# Editing a minibinder against ribosomal protein uS17

The target was the bacterial small ribosomal subunit protein uS17.

Target sequence: MSENKEIKTKFVLTGEVISDKMDKTVVVRVERTFMHPRYQKIMRSFKKYKVHDENESARLGDIVEFYEGRPLSKTKYMYLSRILKSTDLSH

Starting binder sequence: DEEIERIVEIVKGFSYNEKRALMSFLQNIINAYYRDYPNDEDVLDARANAEAAVAFLEMGMMDLFYEDLDILLDFLEDIYEKYQ

Folding the sequences together gives this model.
């Protein structure tokens, strides 16, 4: 078994879709959590990302995984990888 | 956005006490929005981001401070446009 497989993981992020109003783009809210080392207080920070959704598969409220594509311009490109949790429970 | 990046570059020239005064000012603005819109998720997120930025400033983690300041200003811009 190769130990090196785990080192080549893409930089991926997970978050909640908070807007799906744009053509082939969703807005995803990502929470970052860290511990204040001196006061041992849990701190939270939030960032919104525009994520390309070519197939328009993600919906408002979905938990999604996405990754950063190679930057070729001033605008970073984030790309939908997969839907981890869907709000649609009908099936 | 380019304007927010320019503001952050200007803030890099501030003294520590000026950075603290800026954060107090921004937190007062956020608190005013919170009074009027206590359930708005952008307002709640802005409050959390401002607290994180102050923590990074107090710990001397300046790269993280500037990053969270940039994010906070984006939230404030969105809030302003929403309630303008």
């Amino acid at each position: 078994m190769s130990e090196n497989k785990e080192i080549k993981t893409k930089f991926v992020l997970t978050g909640e879709v908070i807007s799906d109003k744009m053509d082939k783009t969703v807005v995803v809210r990502v929470e970052r959590t860290f511990m204040h080392p001196r006061y041992q207080k849990i701190m939270r920070s939030f960032k919104k990302y525009k994520v390309h959704d070519e197939n328009e598969s993600a919906r408002l409220g979905d938990i999604v995984e996405f990754y950063e594509g190679r930057p070729l311009s001033k605008t970073k490109y984030m790309y939908l990888s997969r839907i981890l949790k869907s709000t649609d429970l009908s099936h | 956005d380019e304007e927010i990046e320019r503001i952050v570059e200007i803030v890099k020239g501030f003294s520590y006490n000026e950075k603290r005064a800026l954060m107090s000012f921004l937190q007062n603005i956020i608190n005013a929005y919170y009074r009027d819109y206590p359930n708005d998720e952008d307002v709640l997120d802005a409050r959390a981001n401002a607290e994180a930025a102050v923590a990074f400033l107090e710990m001397g983690m300046m790269d993280l401070f500037y990053e969270d300041l940039d994010i906070l200003l984006d939230f404030l811009e969105d809030i302003y446009e929403k309630y303008q």

None of these binders was made or assayed, so every structure and outcome is a computed prediction.

## Trial 1: D45H

Histidine replaced Asp45 in binder helix 3, which formed a salt bridge with target Arg29 and rested against target Phe46. Predicted binding was much weaker, and the variant could not be placed confidently on the target. Histidine is bulkier than aspartate and lacks its negative charge, which probably made it a poor partner for the arginine.

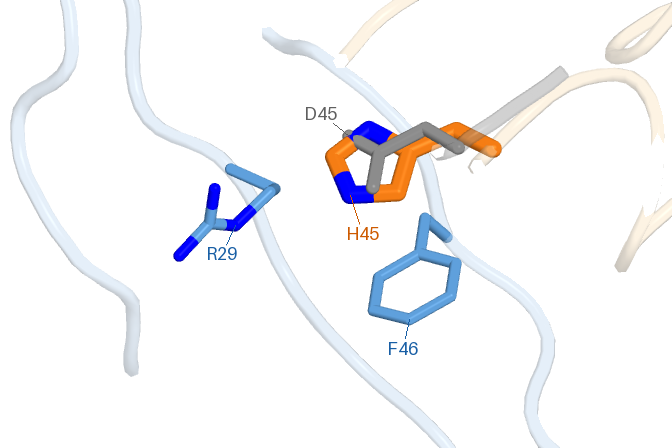
D45H is shown with the old side chain in gray, the new one in orange, and target Arg29 and Phe46 in blue. In every panel, a dashed line is a polar contact in that particular model; a bond that most other predictions lack is treated as absent in the text.

## Trial 2: D45S/M59D

Binder Asp45, the partner of target Arg29, became serine, while Met59 in the same helix, which touched target Pro37, became aspartate. The predicted effect was negative. No reliable binding arrangement emerged. Losing the salt bridge, putting a charge against a nonpolar proline ring, or both could have been responsible.

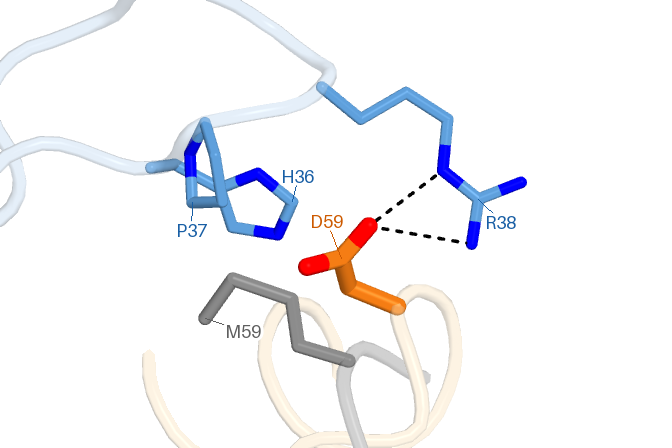
M59D is shown with target His36, Pro37 and Arg38.

## Trial 3: E2W/D45Y

Two acidic binder residues became aromatic: Glu2 in helix 1, which paired with target Lys74, and Asp45, which paired with target Arg29. Predicted binding weakened greatly, leaving the binder's position uncertain. Neither tryptophan nor tyrosine could be expected to replace a salt bridge, although the two losses could not be weighed separately.

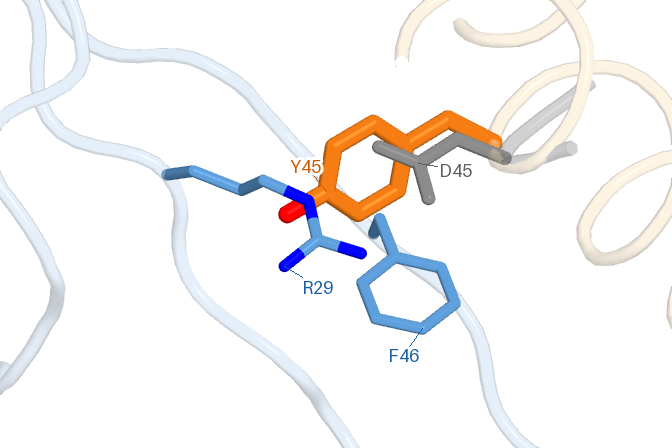
D45Y is overlaid on the parent's pose, with target Arg29 and Phe46.

## Trial 4: E41Q

Glu41 in binder helix 3 had no consistent contact with the target and was changed to glutamine. Predicted binding was stronger. The new side chain lay against target Arg29. A neutral amide may have been easier to accommodate near the binder's acidic Asp42 and Asp45 than another negative charge. This variant became the parent sequence, the basis for further edits.

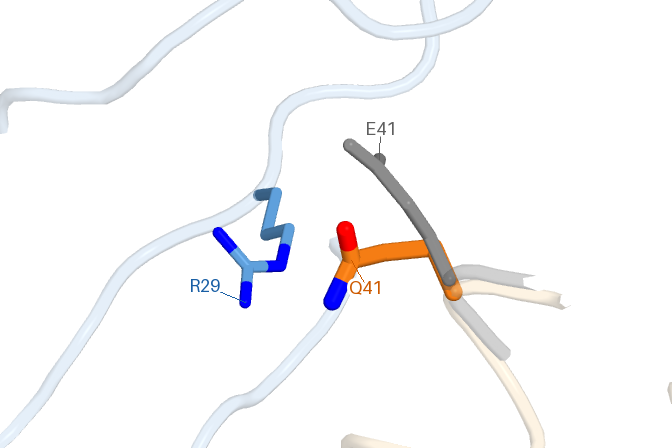
E41Q is shown beside target Arg29.

## Trial 5: F75Y

Phe75 in binder helix 4 lay against target Phe46 and Lys48, and the change to tyrosine added a hydroxyl to its ring. Predicted binding was essentially unchanged. Tyrosine kept both contacts, suggesting that the ring did the work and the hydroxyl was simply tolerated. The edit was not kept.

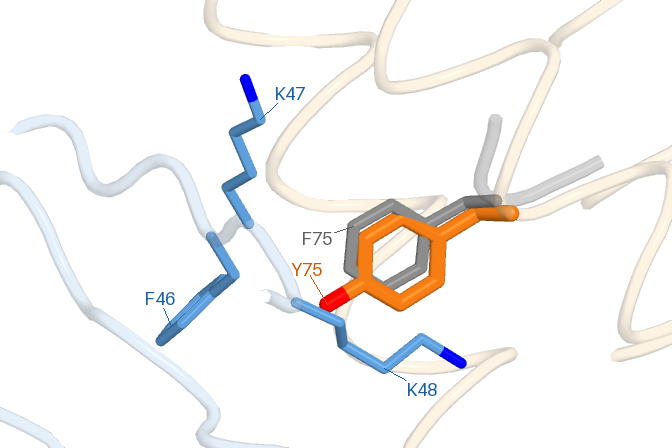
F75Y appears with target Phe46, Lys47 and Lys48.

## Trial 6: N49A/F75I

Asn49 in binder helix 3 formed hydrogen bonds to target Ser45 and the backbone of target Phe46. It became alanine, while isoleucine replaced binder Phe75 next to target Phe46 and Lys48. The predicted effect was strongly negative, with no dependable model of the complex. Alanine's side chain cannot form hydrogen bonds and isoleucine lacks a flat ring, so either edit could have done the damage.

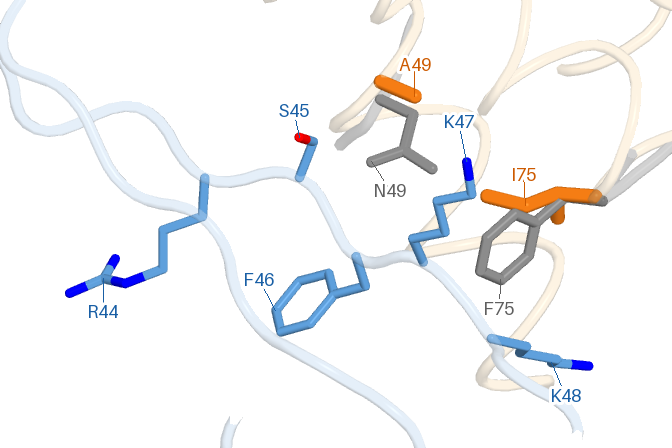
N49A/F75I is shown with the target segment from Arg44 to Lys48.

## Trial 7: D45F/N49M

Hydrophobic side chains replaced binder Asp45, which paired with target Arg29, and binder Asn49, which hydrogen-bonded to target Ser45 and Phe46. Predicted binding was far weaker than for the parent sequence. The variant had no clear docking position. Added nonpolar surface apparently could not substitute for these polar interactions.

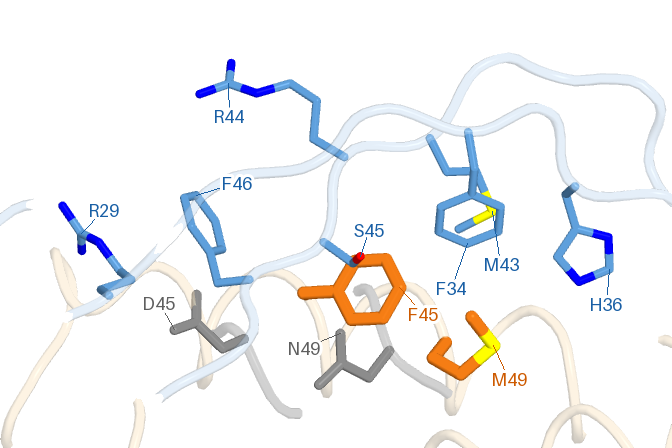
D45F/N49M is shown among target residues including Arg29, Ser45 and Phe46.

## Trial 8: A55N

Ala55 in binder helix 3, which only grazed target His36 and Met43, became asparagine. The predicted effect was about neutral. Asn55 made fuller contact with both residues, and binder Phe56 also reached target Met43. The cost of partly burying a polar amide may have offset the extra packing. The parent sequence stayed as it was.

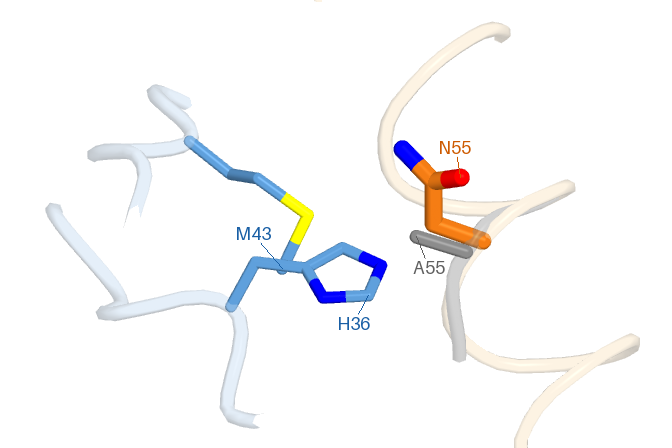
A55N appears with target His36 and Met43.

## Trial 9: D45M/M59D

These edits swapped binder Asp45, which met target Arg29 and Phe46, with binder Met59, which rested on target His36 and Pro37. Much weaker predicted binding followed, and no new contacts could be trusted. The binder's net charge was preserved, so the placement of the acidic and nonpolar groups was probably what mattered.

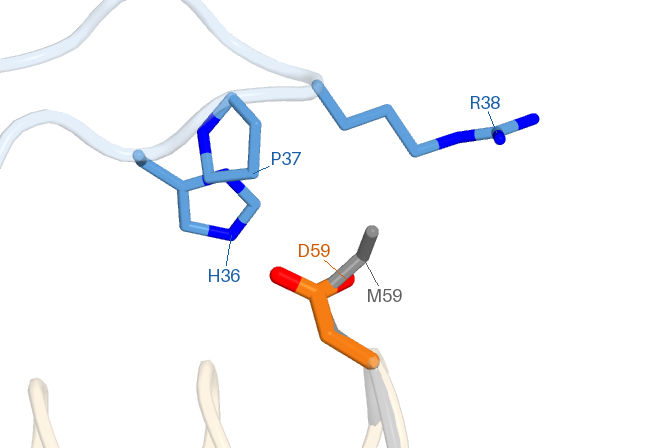
M59D is overlaid on the parent's pose, with target His36, Pro37 and Arg38.

## Trial 10: E2L/N49V

Leucine replaced binder Glu2, which only brushed target Lys74 in the parent sequence. Valine replaced binder Asn49, the hydrogen-bond partner of target Ser45 and Phe46. The predicted effect was large and negative, and the complex was poorly defined. The lost hydrogen bonds seemed the likelier cause, but this trial alone could not establish that.

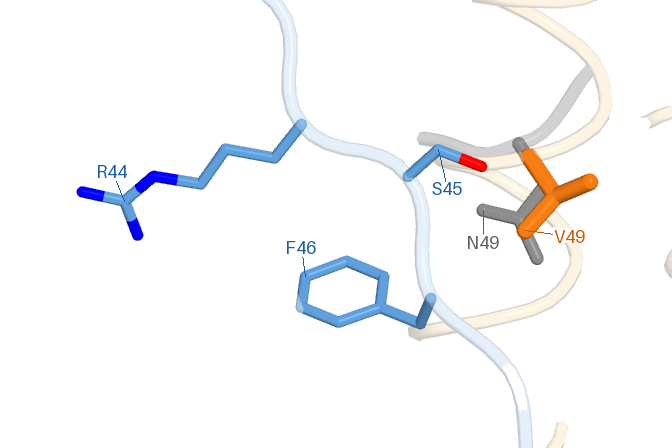
N49V is shown with target Arg44, Ser45 and Phe46.

## Trial 11: E51D/F75R

Glu51 in binder helix 3, in marginal contact with target Lys41 and Met43, was shortened to aspartate. Binder Phe75, against target Phe46 and Lys48, became arginine. Predicted binding became much weaker, with no convincing placement of the binder. Arginine may have been repelled by target Lys48, while aspartate, which favors helices less than glutamate does, may also have contributed.

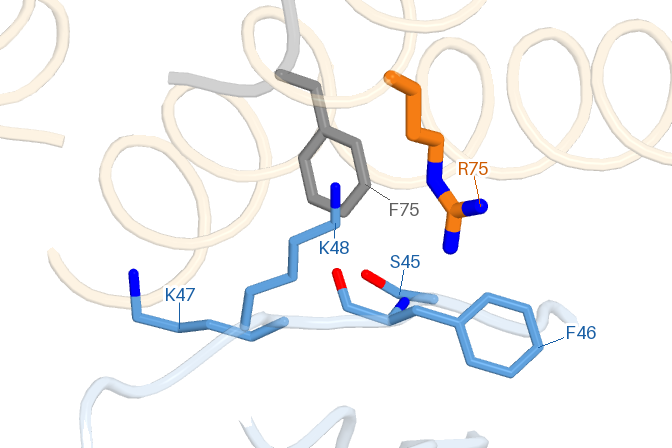
F75R appears with target Ser45, Phe46, Lys47 and Lys48.

## Trial 12: D42Q/A55I

In binder helix 3, glutamine replaced Asp42, a salt-bridge partner of target Lys48, and isoleucine replaced Ala55, which lightly touched target His36 and Met43. Together they had a strongly negative predicted effect. The binding geometry was unresolved. A lost charge pair and crowding by the branched isoleucine were both plausible causes.

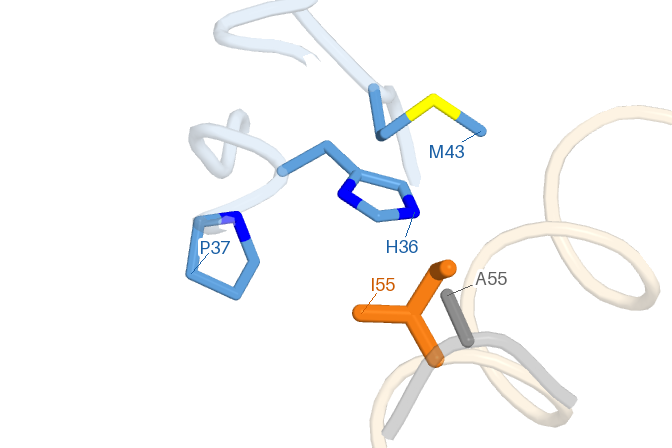
A55I is shown with target His36, Pro37 and Met43.

## Trial 13: E2D/D45L

Binder Glu2, at the fringe of target Lys74, became aspartate, and binder Asp45, against target Arg29 and Phe46, became leucine. Predicted binding was far weaker, and no reliable complex resulted. Because E2D preserved the charge at a marginal contact, suspicion fell on D45L. Every variant lacking Asp45 had fared worse, consistent with a need for its carboxylate.

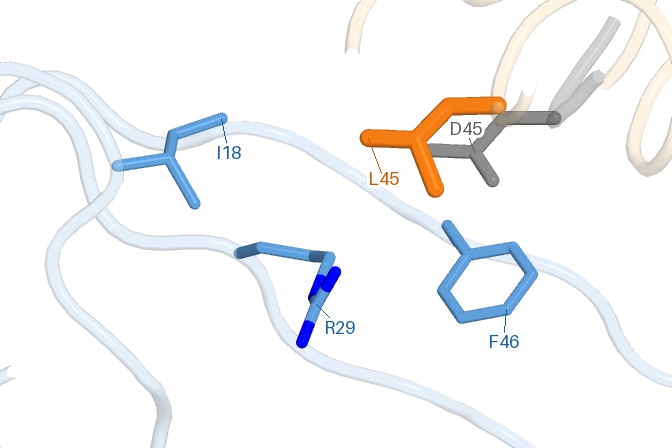
D45L appears with target Ile18, Arg29 and Phe46.

## Trial 14: E2L

Binder Glu2, with its glancing contact to target Lys74, was changed to leucine on its own. Predicted binding stayed about the same, and the edit was not carried forward. Leu2 made no lasting contact with the target, suggesting that this position contributed little. The result pointed to N49V as the cause of the loss in trial 10.

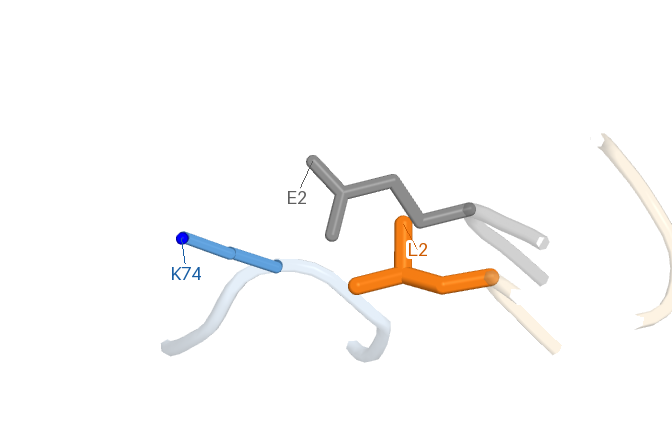
E2L is shown with target Lys74.

## Trial 15: N49E

Glutamate replaced binder Asn49, whose amide hydrogen-bonded to target Ser45 and the backbone of target Phe46. The predicted effect was strongly negative.

Glu49 touched both residues and kept a hydrogen bond to the Phe46 backbone, but the bond to Ser45 disappeared and the binder shifted. Binder Gln41 lost its contact with target Arg29, and binder Asp42 and Asp45 lost their salt bridges to target Lys48 and Arg29. Instead, binder Asp45 paired with target Arg44, binder Asp70 paired with target Lys48, and binder Ile71 met target Phe46. The longer, charged side chain probably did not fit the original arrangement, and the new contacts apparently failed to compensate.

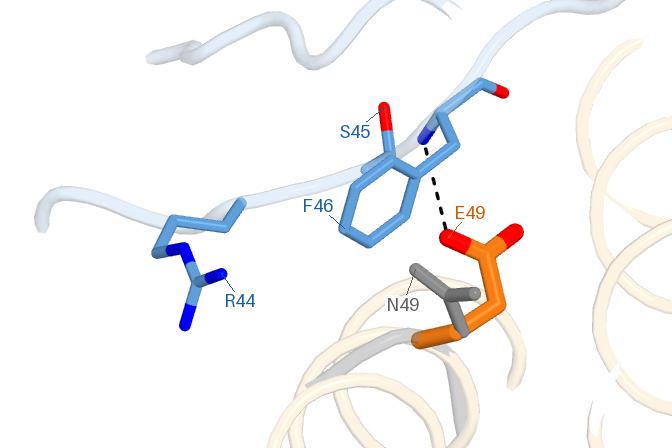
N49E is shown with target Arg44, Ser45 and Phe46, with the parent binder overlaid on the variant's pose.

## Trial 16: A48D/N49W

In binder helix 3, Ala48, which sat against target Phe46, became aspartate. Its neighbor Asn49, bonded to target Ser45 and Phe46, became tryptophan. The pair gave much weaker predicted binding and no well-defined complex. A charge beside the aromatic ring, a bulky indole in place of a small amide, or both may have spoiled the fit.

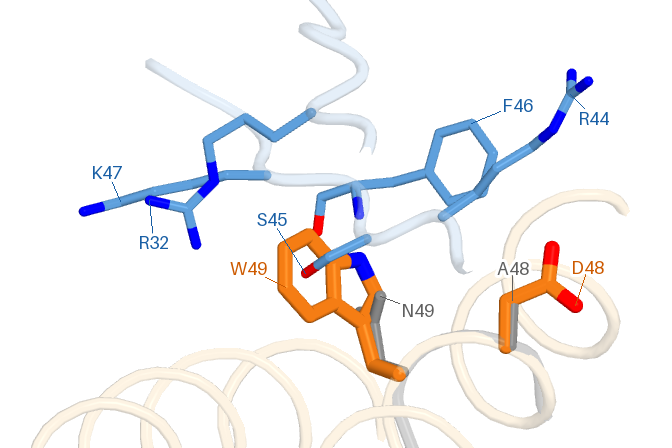
A48D/N49W is overlaid on the parent's pose, with target Arg32 and Arg44 through Lys47.

## Trial 17: A52V/F75Y

Valine replaced Ala52 in binder helix 3, which scarcely reached target Met43 and Arg44. Tyrosine replaced binder Phe75, against target Phe46 and Lys48. The predicted effect was positive, and both edits entered the parent sequence.

Val52 nestled against target Met43 and Ser45, binder Ala55 gained firmer contact with Met43, and Tyr75 kept the ring's existing partners. Since F75Y alone had been neutral in the same parent sequence, the gain probably came from valine filling space that alanine had left open.

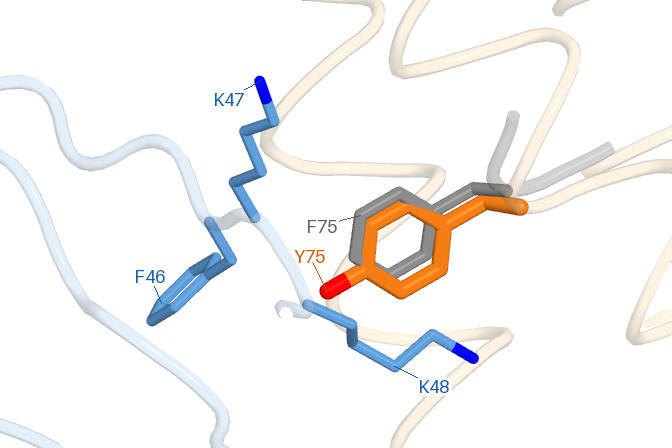
F75Y is shown with target Phe46, Lys47 and Lys48.

## Trial 18: F56K/M59L

In binder helix 3, Phe56, which contacted target Phe34, became lysine, and Met59, which lay on target His36 and Pro37, became leucine. Predicted binding was stronger, and both edits were kept.

Lys56 still touched Phe34, while Leu59 reached Phe34 as well as His36 and Pro37. Leucine may have fitted this cluster of target rings better, and lysine may have packed through its hydrocarbon stem while leaving its charge in water. Neither edit was tried alone, so the credit could not be divided.

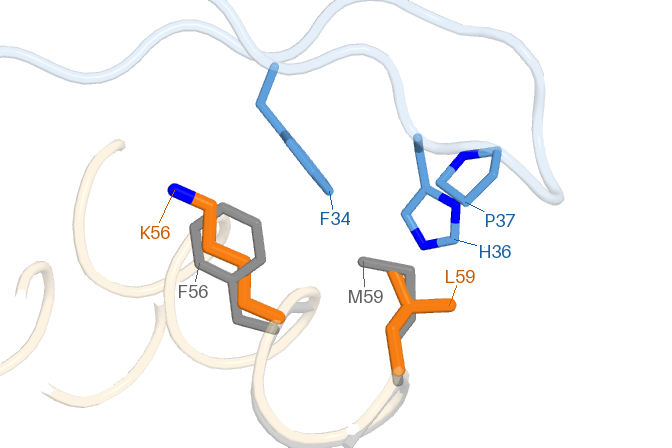
F56K/M59L appears with target Phe34, His36 and Pro37.

## The combined edits: E41Q/A52V/F56K/M59L/F75Y

The best design carried these five edits. Its predicted binding was much stronger than that of the starting binder, and its interface was modelled with confidence.

Final binder sequence: DEEIERIVEIVKGFSYNEKRALMSFLQNIINAYYRDYPNDQDVLDARANAEVAVAKLELGMMDLFYEDLDILLDYLEDIYEKYQ

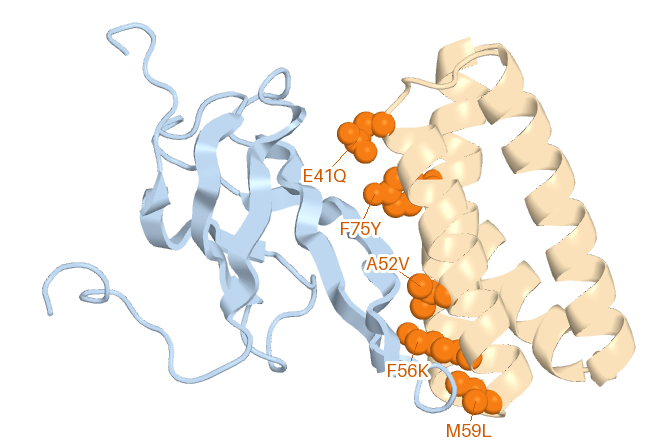
The whole final complex is shown with the target in pale blue, the binder in pale orange and the side chains that differ from the start as orange spheres.

## What the predictions favored against uS17

The predictions favored a binder that laid helices 3 and 4 across the target's strands and met its basic residues with acidic ones. Binder Asp45 paired with target Arg29, binder Asp42 and Asp78 with target Lys48, and binder Glu67 with target Arg32. A compact, neutral asparagine was preferred at binder position 49, where it hydrogen-bonded to the backbone of target Phe46. More negative charge was not always better, since glutamine outperformed glutamate at binder position 41.

Around these polar contacts, the predictions favored close packing. Binder Ala48 and an aromatic ring at position 75, either phenylalanine or tyrosine, met target Phe46, while binder Ile71 lay against target Lys47. Binder Val52, Ala55, Lys56, Leu59 and Met61 together covered the patch formed by target Phe34, His36, Pro37 and Met43.

The clearest changes to avoid were replacements of binder Asp45 or Asn49, as every variant carrying one had weaker predicted binding. Aspartate at binder position 48, 51 or 59, glutamine at 42, isoleucine at 55 and nonaromatic residues at 75 also warranted caution, although each was seen only alongside another edit.